User: The target is a transcription regulator from an unclassified Geomicrobium.

Target sequence: MDQRYGRLTRQELLREVTTLTERARKAEQKGMLSEFEVYERKKTIAQSYLLDRKQYEPGKRYEIQGEDQGSLLISYMNGVFAWGYRDGETDLTAIPISLLKRHAT

Starting minibinder: DPRLDLDELRDDFFDDAIEWYLDVLDKFAEMMKRAAEAADDGDGESPELLSLRLSRLLEKLFRKMMRMYPRHRAKQSRRR

Co-folded model of the target and the binder:
């Protein structure tokens, strides 16, 4: 499958997310946890291409999806990855934008 | 702003890097699948430990790749 997600149409990306969701489900059911994590990581990246990366602005803070995950203060954007500092951390880290809530706090 | 093409070129560069990363993830998933199947034969060191080590190396390589483009050198130059 062509994995240049930046060249896929929205419909093609949605099909990829569906495929990866099913593969992740099957891997999890079989106890193949490393394989499950790979499919989830690919899904997270594909989902980031369905979003408008320009809505994620350096200098602004975005909550990270999930319970008690905190937020990321974005320093810069590289493709669909936001680089920044998580709450209370001094190390720069990268988070794909599908894992960030869409509205700055 | 006449610099819209520069943003598109930067995004294209990282889309290429991400495509490479996705291909490597597929190879890693296949390798982990084979290692898990081989572990069912009950032989030697755990393939889970190998998979964890390779997963760490893969993530480290990806982080280096995503930082290799001087993300803010042009931006820092324009600031001056």
């Amino acid at each position: 499958m062509d994995q240049r997600y930046g060249r896929l149409t929205r419909q093609e990306l949605l099909r990829e997310v569906t495929t990866l969701t099913e593969r992740a489900r099957k891997a999890e059911q079989k106890g193949m946890l490393s394989e499950f994590e790979v499919y989830e990581r690919k899904k997270t990246i594909a989902q980031s291409y369905l979003l408008d990366r320009k809505q994620y602005e350096p200098g602004k803070r975005y909550e990270i999806q999930g319970e008690d995950q905190g937020s990321l203060l974005i320093s810069y954007m590289n493709g669909v990855f936001a680089w920044g500092y998580r709450d209370g951390e001094t190390d720069l880290t990268a988070i794909p934008i599908s894992l960030l809530k869409r509205h700055a706090t | 702003d006449p610099r819209l093409d520069l943003d598109e070129l930067r995004d294209d560069f990282f889309d290429d890097a991400i495509e490479w990363y996705l291909d490597v993830l597929d190879k890693f998933a296949e390798m982990m699948k084979r290692a898990a199947e081989a572990a069912d034969d009950g032989d030697g060191e755990s393939p889970e430990l190998l998979s964890l080590r390779l997963s760490r190396l893969l993530e480290k390589l990806f982080r280096k790749m995503m930082r290799m483009y001087p993300r803010h050198r042009a931006k820092q130059s324009r600031r001056r």

Model: Nothing here is measured: every structure and every effect on binding comes from a structure prediction model.

User: With the starting binder as the reference, indicate whether D7M/P70R raises, lowers or preserves binding.

Model: It sharply lowers predicted binding, and the variant cannot be placed with confidence. Neither the binder's Asp7 nor its loop residue Pro70 has a steady target contact, so lost contacts don't explain this. Removing a rigid proline might alter the loop, but either substitution could be responsible.

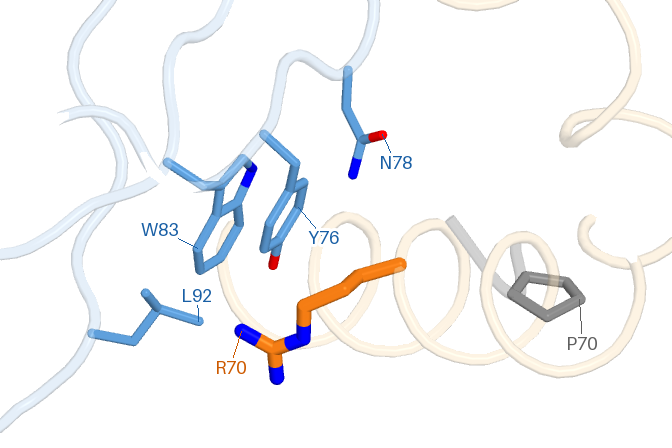
P70R laid onto the reference pose near the target's Tyr76, Asn78, Trp83 and Leu92, with the old side chain gray, the new one orange and target residues blue. Here and below, any dashes link polar atoms that lie close in one sampled model; some don't hold up in repeat predictions, and the text doesn't count them.

User: What does D11E/A36R do to affinity?

Model: Nothing meaningful; predicted affinity holds steady, and the reference stays. In the binder's first helix, Glu11 keeps Asp11's salt bridge to the target's Arg53 but loses the packing. Arg36 reaches farther than alanine, lying against the target's Met32 and pairing with Glu35. Contacts lost elsewhere may offset that gain.

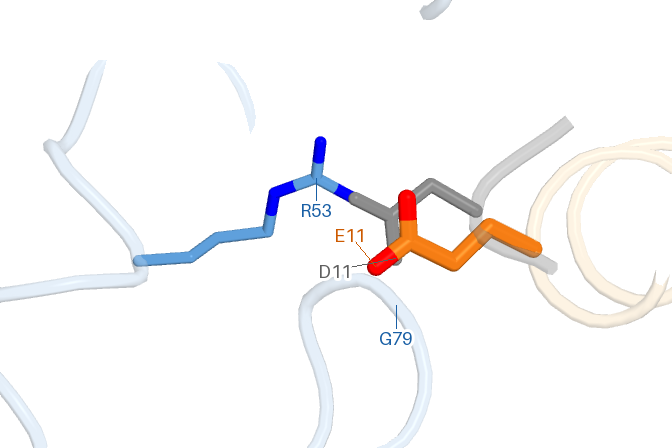
D11E beside the target's Arg53 and Gly79.

User: Is E59Q/R63Q harmful or helpful?

Model: Neither, by prediction, so it is not kept. In the binder's second helix, Gln59 replaces a salt bridge to the target's Arg41 with packing. Position 63 goes from grazing the target's Trp83 to resting on Ala94. Neither charge appears essential here.

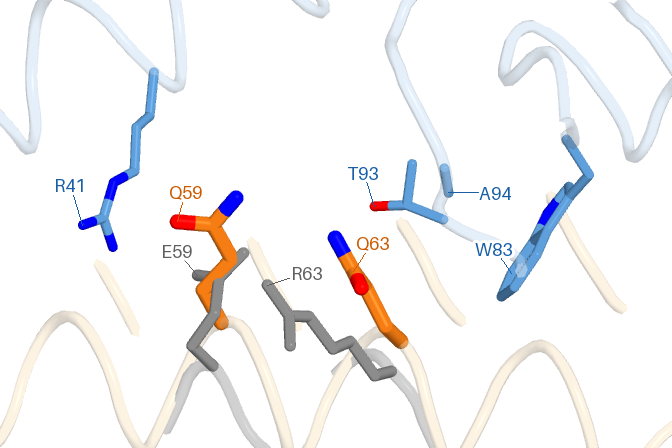
E59Q and R63Q with the target's Arg41, Trp83, Thr93 and Ala94.

User: Does Y69H/P70R raise, lower or preserve binding?

Model: It lowers predicted binding greatly, leaving no reliable pose. The binder's Tyr69 and Pro70 have no lasting hold on the target, so contacts offer no explanation. P70R is common to both variants that lose their pose, which makes it a suspect without isolating it.

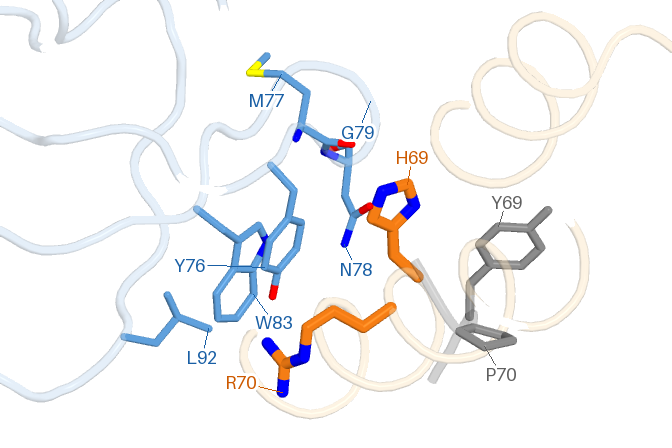
Y69H and P70R laid onto the reference pose near the target's Tyr76, Asn78 and Trp83.

User: What does D12E/L22Q do to affinity?

Model: Predicted affinity falls steeply, and the binder's placement becomes uncertain. Its Asp12 only brushes the target's Arg4, whereas its Leu22 nestles against the target's Gln3, Tyr5 and Lys42. A polar amide in that packed position is the likelier cause, since it is costly to shield from water.

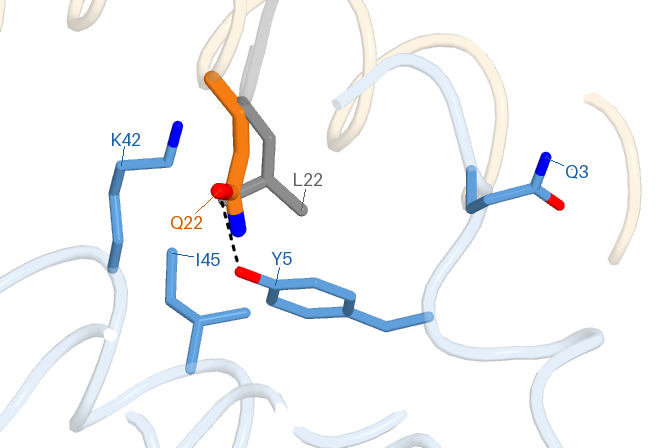
L22Q among the target's Gln3, Tyr5, Lys42 and Ile45.

User: Is A29L/A36R harmful or helpful?

Model: Helpful, the prediction suggests, and this variant becomes the reference. The binder's Ala29 touches only the target's Val38; with a shift in pose, Leu29 also covers Glu35 and Tyr39. The binder's Arg36 again meets the target's Met32 and Glu35. Since A36R brings no net gain alongside D11E, leucine's larger nonpolar surface probably matters more, though it is not tested alone.

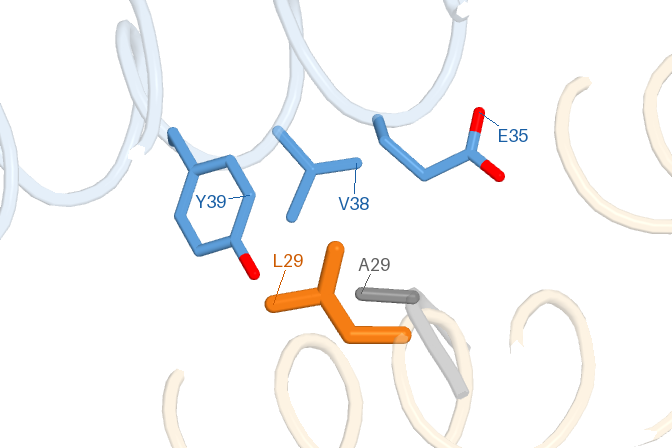
A29L with the target's Glu35, Val38 and Tyr39.

User: Indicate whether S55A/F62L raises, lowers or preserves binding.

Model: It lowers it a great deal in the model. The binder's Ser55 skims the target's Ser34, which Ala55 does not, and position 62 has no steady contact in this reference or the variant. The pose moves, and the binder's Tyr21 and Leu25 stop packing against the target's Arg41. Direct contacts explain little; Phe62 may help support the binder's helices.

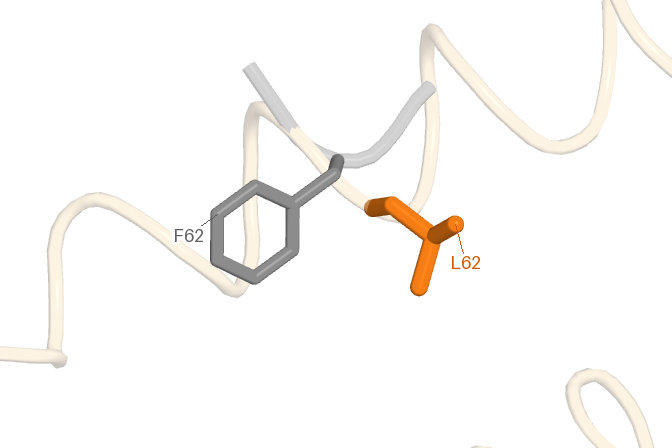
F62L, with the old binder laid onto the new pose and no target residue close enough to draw.

User: What does F14Y/L29Y do to affinity?

Model: It lowers predicted affinity, so the reference stands. The binder's Tyr14 gains a hydrogen bond to the target's Asn78 but loses Phe14's packing on Gly79 and Phe81. Likewise, its Tyr29 hydrogen-bonds to the target's Tyr39 but gives up Val38, as does the neighboring binder residue Phe28. The new polar bonds seem a poor exchange for nonpolar packing.

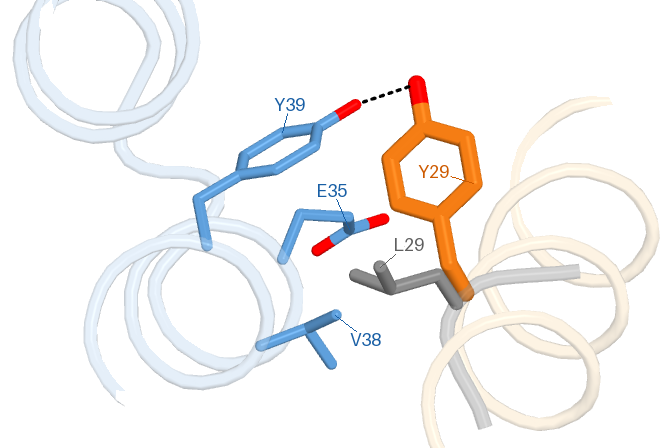
L29Y beside the target's Glu35, Val38 and Tyr39.

User: Is L22D/L25Y harmful or helpful?

Model: Very harmful, according to the model. The binder's Asp22 forms a salt bridge with the target's Lys42 but abandons Tyr5. Its Tyr25 keeps leucine's contacts with the target's Val38, Arg41 and Lys42, while its Tyr21 loses hold of Arg41 and Ile45. As with glutamine, a polar residue at 22 looks unwelcome, though Tyr25's bulk may contribute.

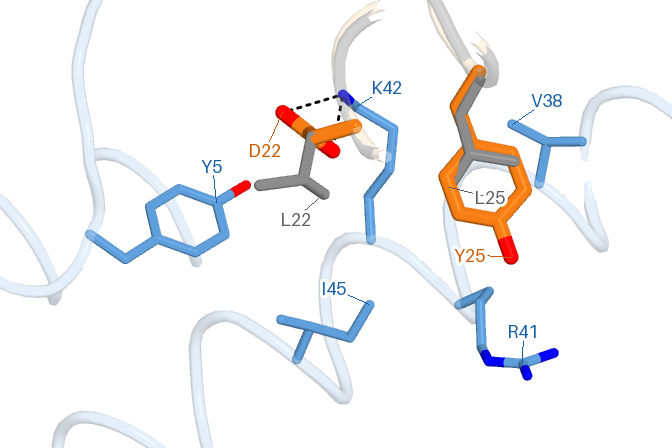
L22D and L25Y with the target's Tyr5, Val38, Arg41, Lys42 and Ile45.

User: Does R71A/H72A raise, lower or preserve binding?

Model: It preserves predicted binding, and the reference is unchanged. The binder's Arg71 hydrogen-bonds to the target's Tyr76 in the starting design, but in this reference neither loop position engages the target consistently. The alanines don't either, so trimming these side chains appears to cost little.

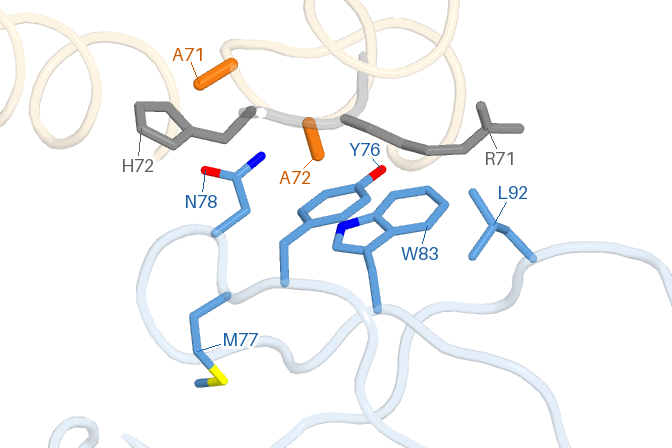
R71A and H72A near the target's Tyr76, Asn78, Trp83 and Leu92.

User: What does F28H/E59D do to affinity?

Model: It lowers computed affinity. The binder's Phe28 spreads across the target's Ser34, Glu35 and Val38, whereas the smaller, more polar His28 hardly reaches Val38. The binder's Asp59 turns a glancing contact with the target's Arg41 into a salt bridge, which apparently cannot make up for the lost packing.

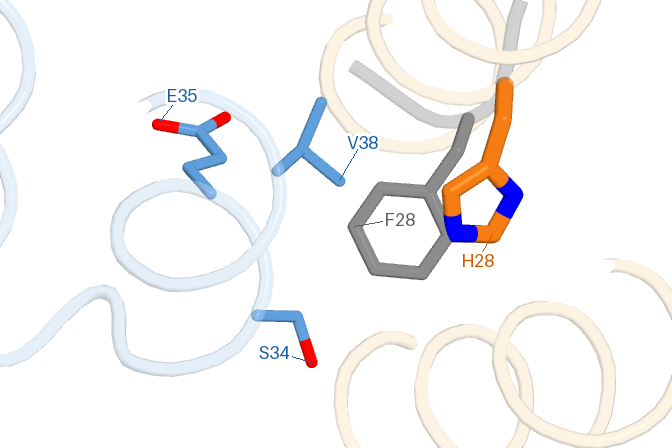
F28H with the target's Ser34, Glu35 and Val38.

User: Is S51L/H72L harmful or helpful?

Model: Harmful, by prediction. In the binder's second helix, Ser51 hydrogen-bonds to the target's Ser34; leucine has no hydroxyl and merely grazes it. The pose shifts, and the binder's Phe28 also leaves that serine. Binder position 72 stays out of steady contact and tolerates alanine, so S51L is the more plausible cause.

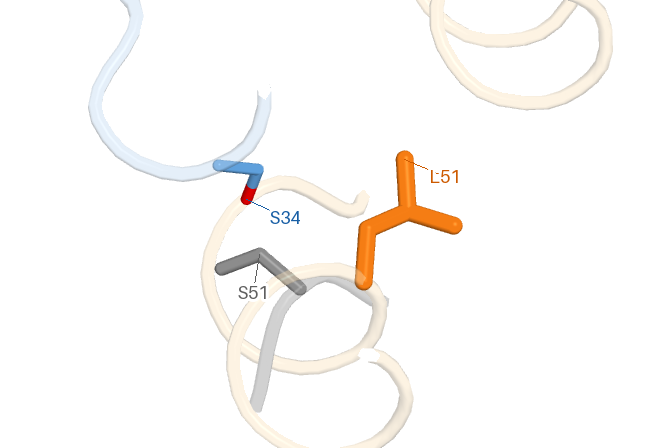
S51L beside the target's Ser34.

User: Indicate whether L22I/F62W raises, lowers or preserves binding.

Model: It raises predicted binding substantially, making this variant the reference. The binder's Ile22 keeps the target's Tyr5 and trades Lys42 for nonpolar Ile45. Where Phe62 has no steady contact, the binder's Trp62 lies against the target's Arg41, Ile45, Phe81 and Pro96. Its broad indole ring plausibly fills the space between the target's helix and strands.

The pose also adjusts, bringing the binder's Phe14 onto the target's Trp83 and its Glu59 into a salt bridge with Arg41. The two substitutions arrive together, so their shares are unknown.

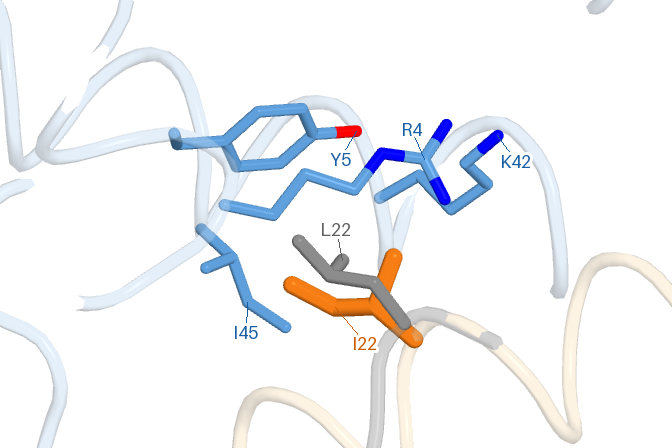
L22I among the target's Arg4, Tyr5, Lys42 and Ile45.

User: What does M66L/R67I do to affinity?

Model: It lowers predicted affinity sharply. The binder's Leu66 still rests on the target's Phe81 and Ala94, but Met66's backbone hydrogen bonds with Thr93 and Ala94 disappear. The binder's Ile67 also loses Arg67's contact with that threonine. Branched side chains may keep this part of the second helix from settling against the target's strand.

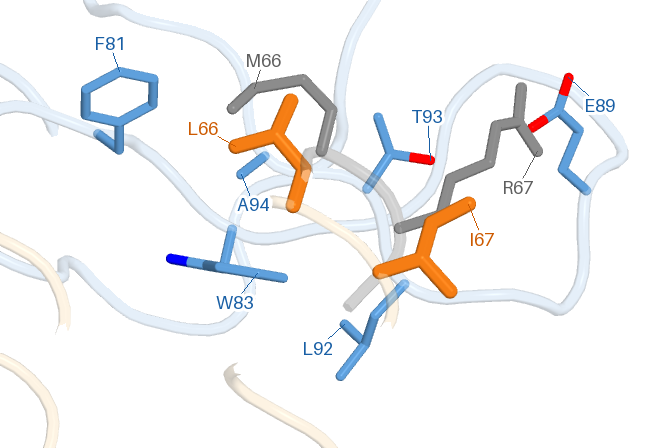
M66L and R67I near the target's Phe81, Trp83, Thr93 and Ala94.

User: Is E19D/P70R harmful or helpful?

Model: Harmful, as modelled. The binder's Asp19 adds a salt bridge to its packing on the target's Arg4. Its Arg70 leaves proline's contact with the target's Asp91 to lean on Leu92 and hydrogen-bond to that residue's backbone. But the pose moves, drawing the binder's Trp62 off the target's Ile45 and Pro96, and its Met66 off Phe81. That displacement may outweigh the new bonds.

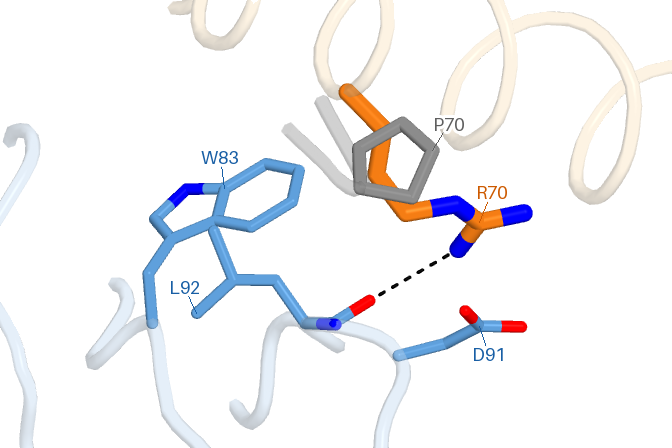
P70R with the target's Trp83, Asp91 and Leu92.

User: Does D11N/R80Q raise, lower or preserve binding?

Model: It preserves it in the prediction, and the reference stays. The binder's Asp11 now hydrogen-bonds to the target's Asn78, and Asn11 does the same, so the charge seems unnecessary. Binder position 80, at the chain's end, makes no stable contact with either side chain.

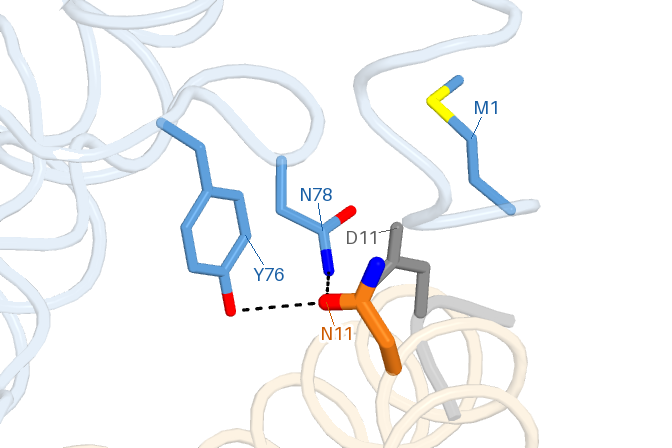
D11N near the target's Met1, Tyr76 and Asn78.

User: What does L25M/W62E do to affinity?

Model: It lowers expected affinity. The binder's Met25 retains the target's Val38 and Lys42 but loses Arg41. Its Glu62 pairs with that arginine, yet gives up tryptophan's contacts with the target's Ile45, Phe81 and Pro96. The pose shifts and the binder's Glu59 loses its own salt bridge. A carboxylate is probably a poor cover for this largely nonpolar patch.

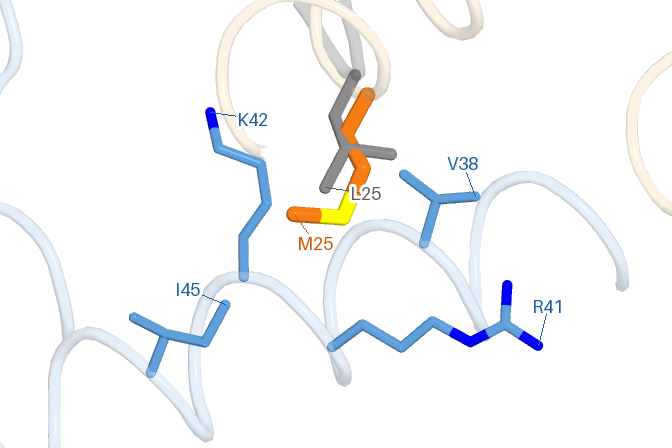
L25M with the target's Val38, Arg41, Lys42 and Ile45.

User: Is F14L/Y69V harmful or helpful?

Model: Harmful, the model suggests. The binder's Phe14 sits against the target's Phe81 and Trp83, while Leu14 only skims Asn78. Its Val69 loses Tyr69's contact with the same tryptophan, and in the shifted pose its Trp62 leaves the target's Phe81. The smaller side chains seem unable to cover this aromatic surface, though their separate effects are unknown.

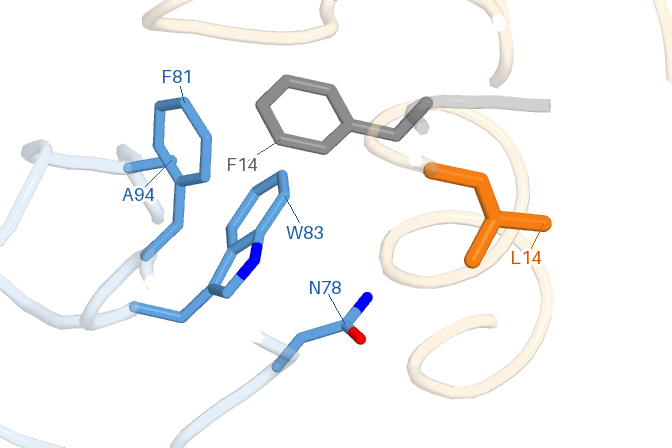
F14L near the target's Asn78, Phe81, Trp83 and Ala94.

User: Which design is best overall, and what does this target want from a binder?

Model: The best carries L22I/A29L/A36R/F62W. It has a confidently modelled interface and is predicted to bind far better than the starting design.

Final sequence: DPRLDLDELRDDFFDDAIEWYIDVLDKFLEMMKRAREAADDGDGESPELLSLRLSRLLEKLWRKMMRMYPRHRAKQSRRR

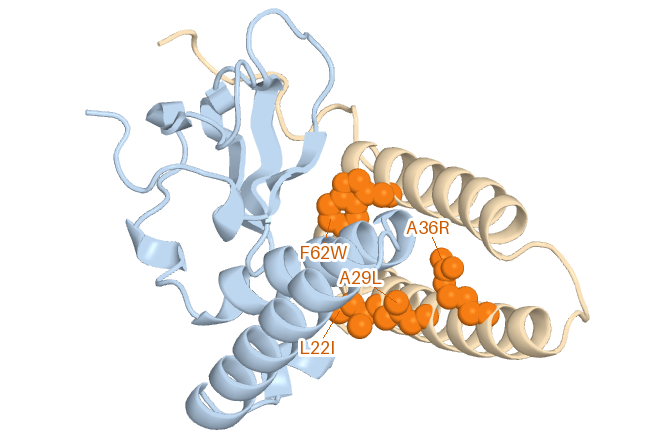
The final complex, with the target pale blue, the binder pale orange and side chains that differ from the start as orange spheres.

The predictions favor broad nonpolar packing on two adjoining surfaces, although paired substitutions make each position's role an inference. Along the target's helix, around Val38, Tyr39 and Ile45, they favor aliphatic side chains at binder positions 22, 25 and 29, with phenylalanine at 28. On the strands, around the target's Phe81 and Trp83, they favor the binder's Phe14, Met66 and Tyr69. The binder's large aromatic Trp62 spans both surfaces.

Polar contacts appear to play a supporting part. The binder's Arg36 pairs with the target's Glu35, and its backbone at 66 bonds with the target's Thr93 and Ala94. Binder positions 11 and 59 tolerate neutral amides in the backgrounds tried, and 71, 72 and 80 seem permissive.

The predictions argue against polar residues at binder position 22, smaller side chains at 14, 28 or 62, and changing 66 and 67 together to leucine and isoleucine. Every variant carrying P70R also fares worse. Above all, they disfavor giving up nonpolar packing to gain a salt bridge or hydrogen bond.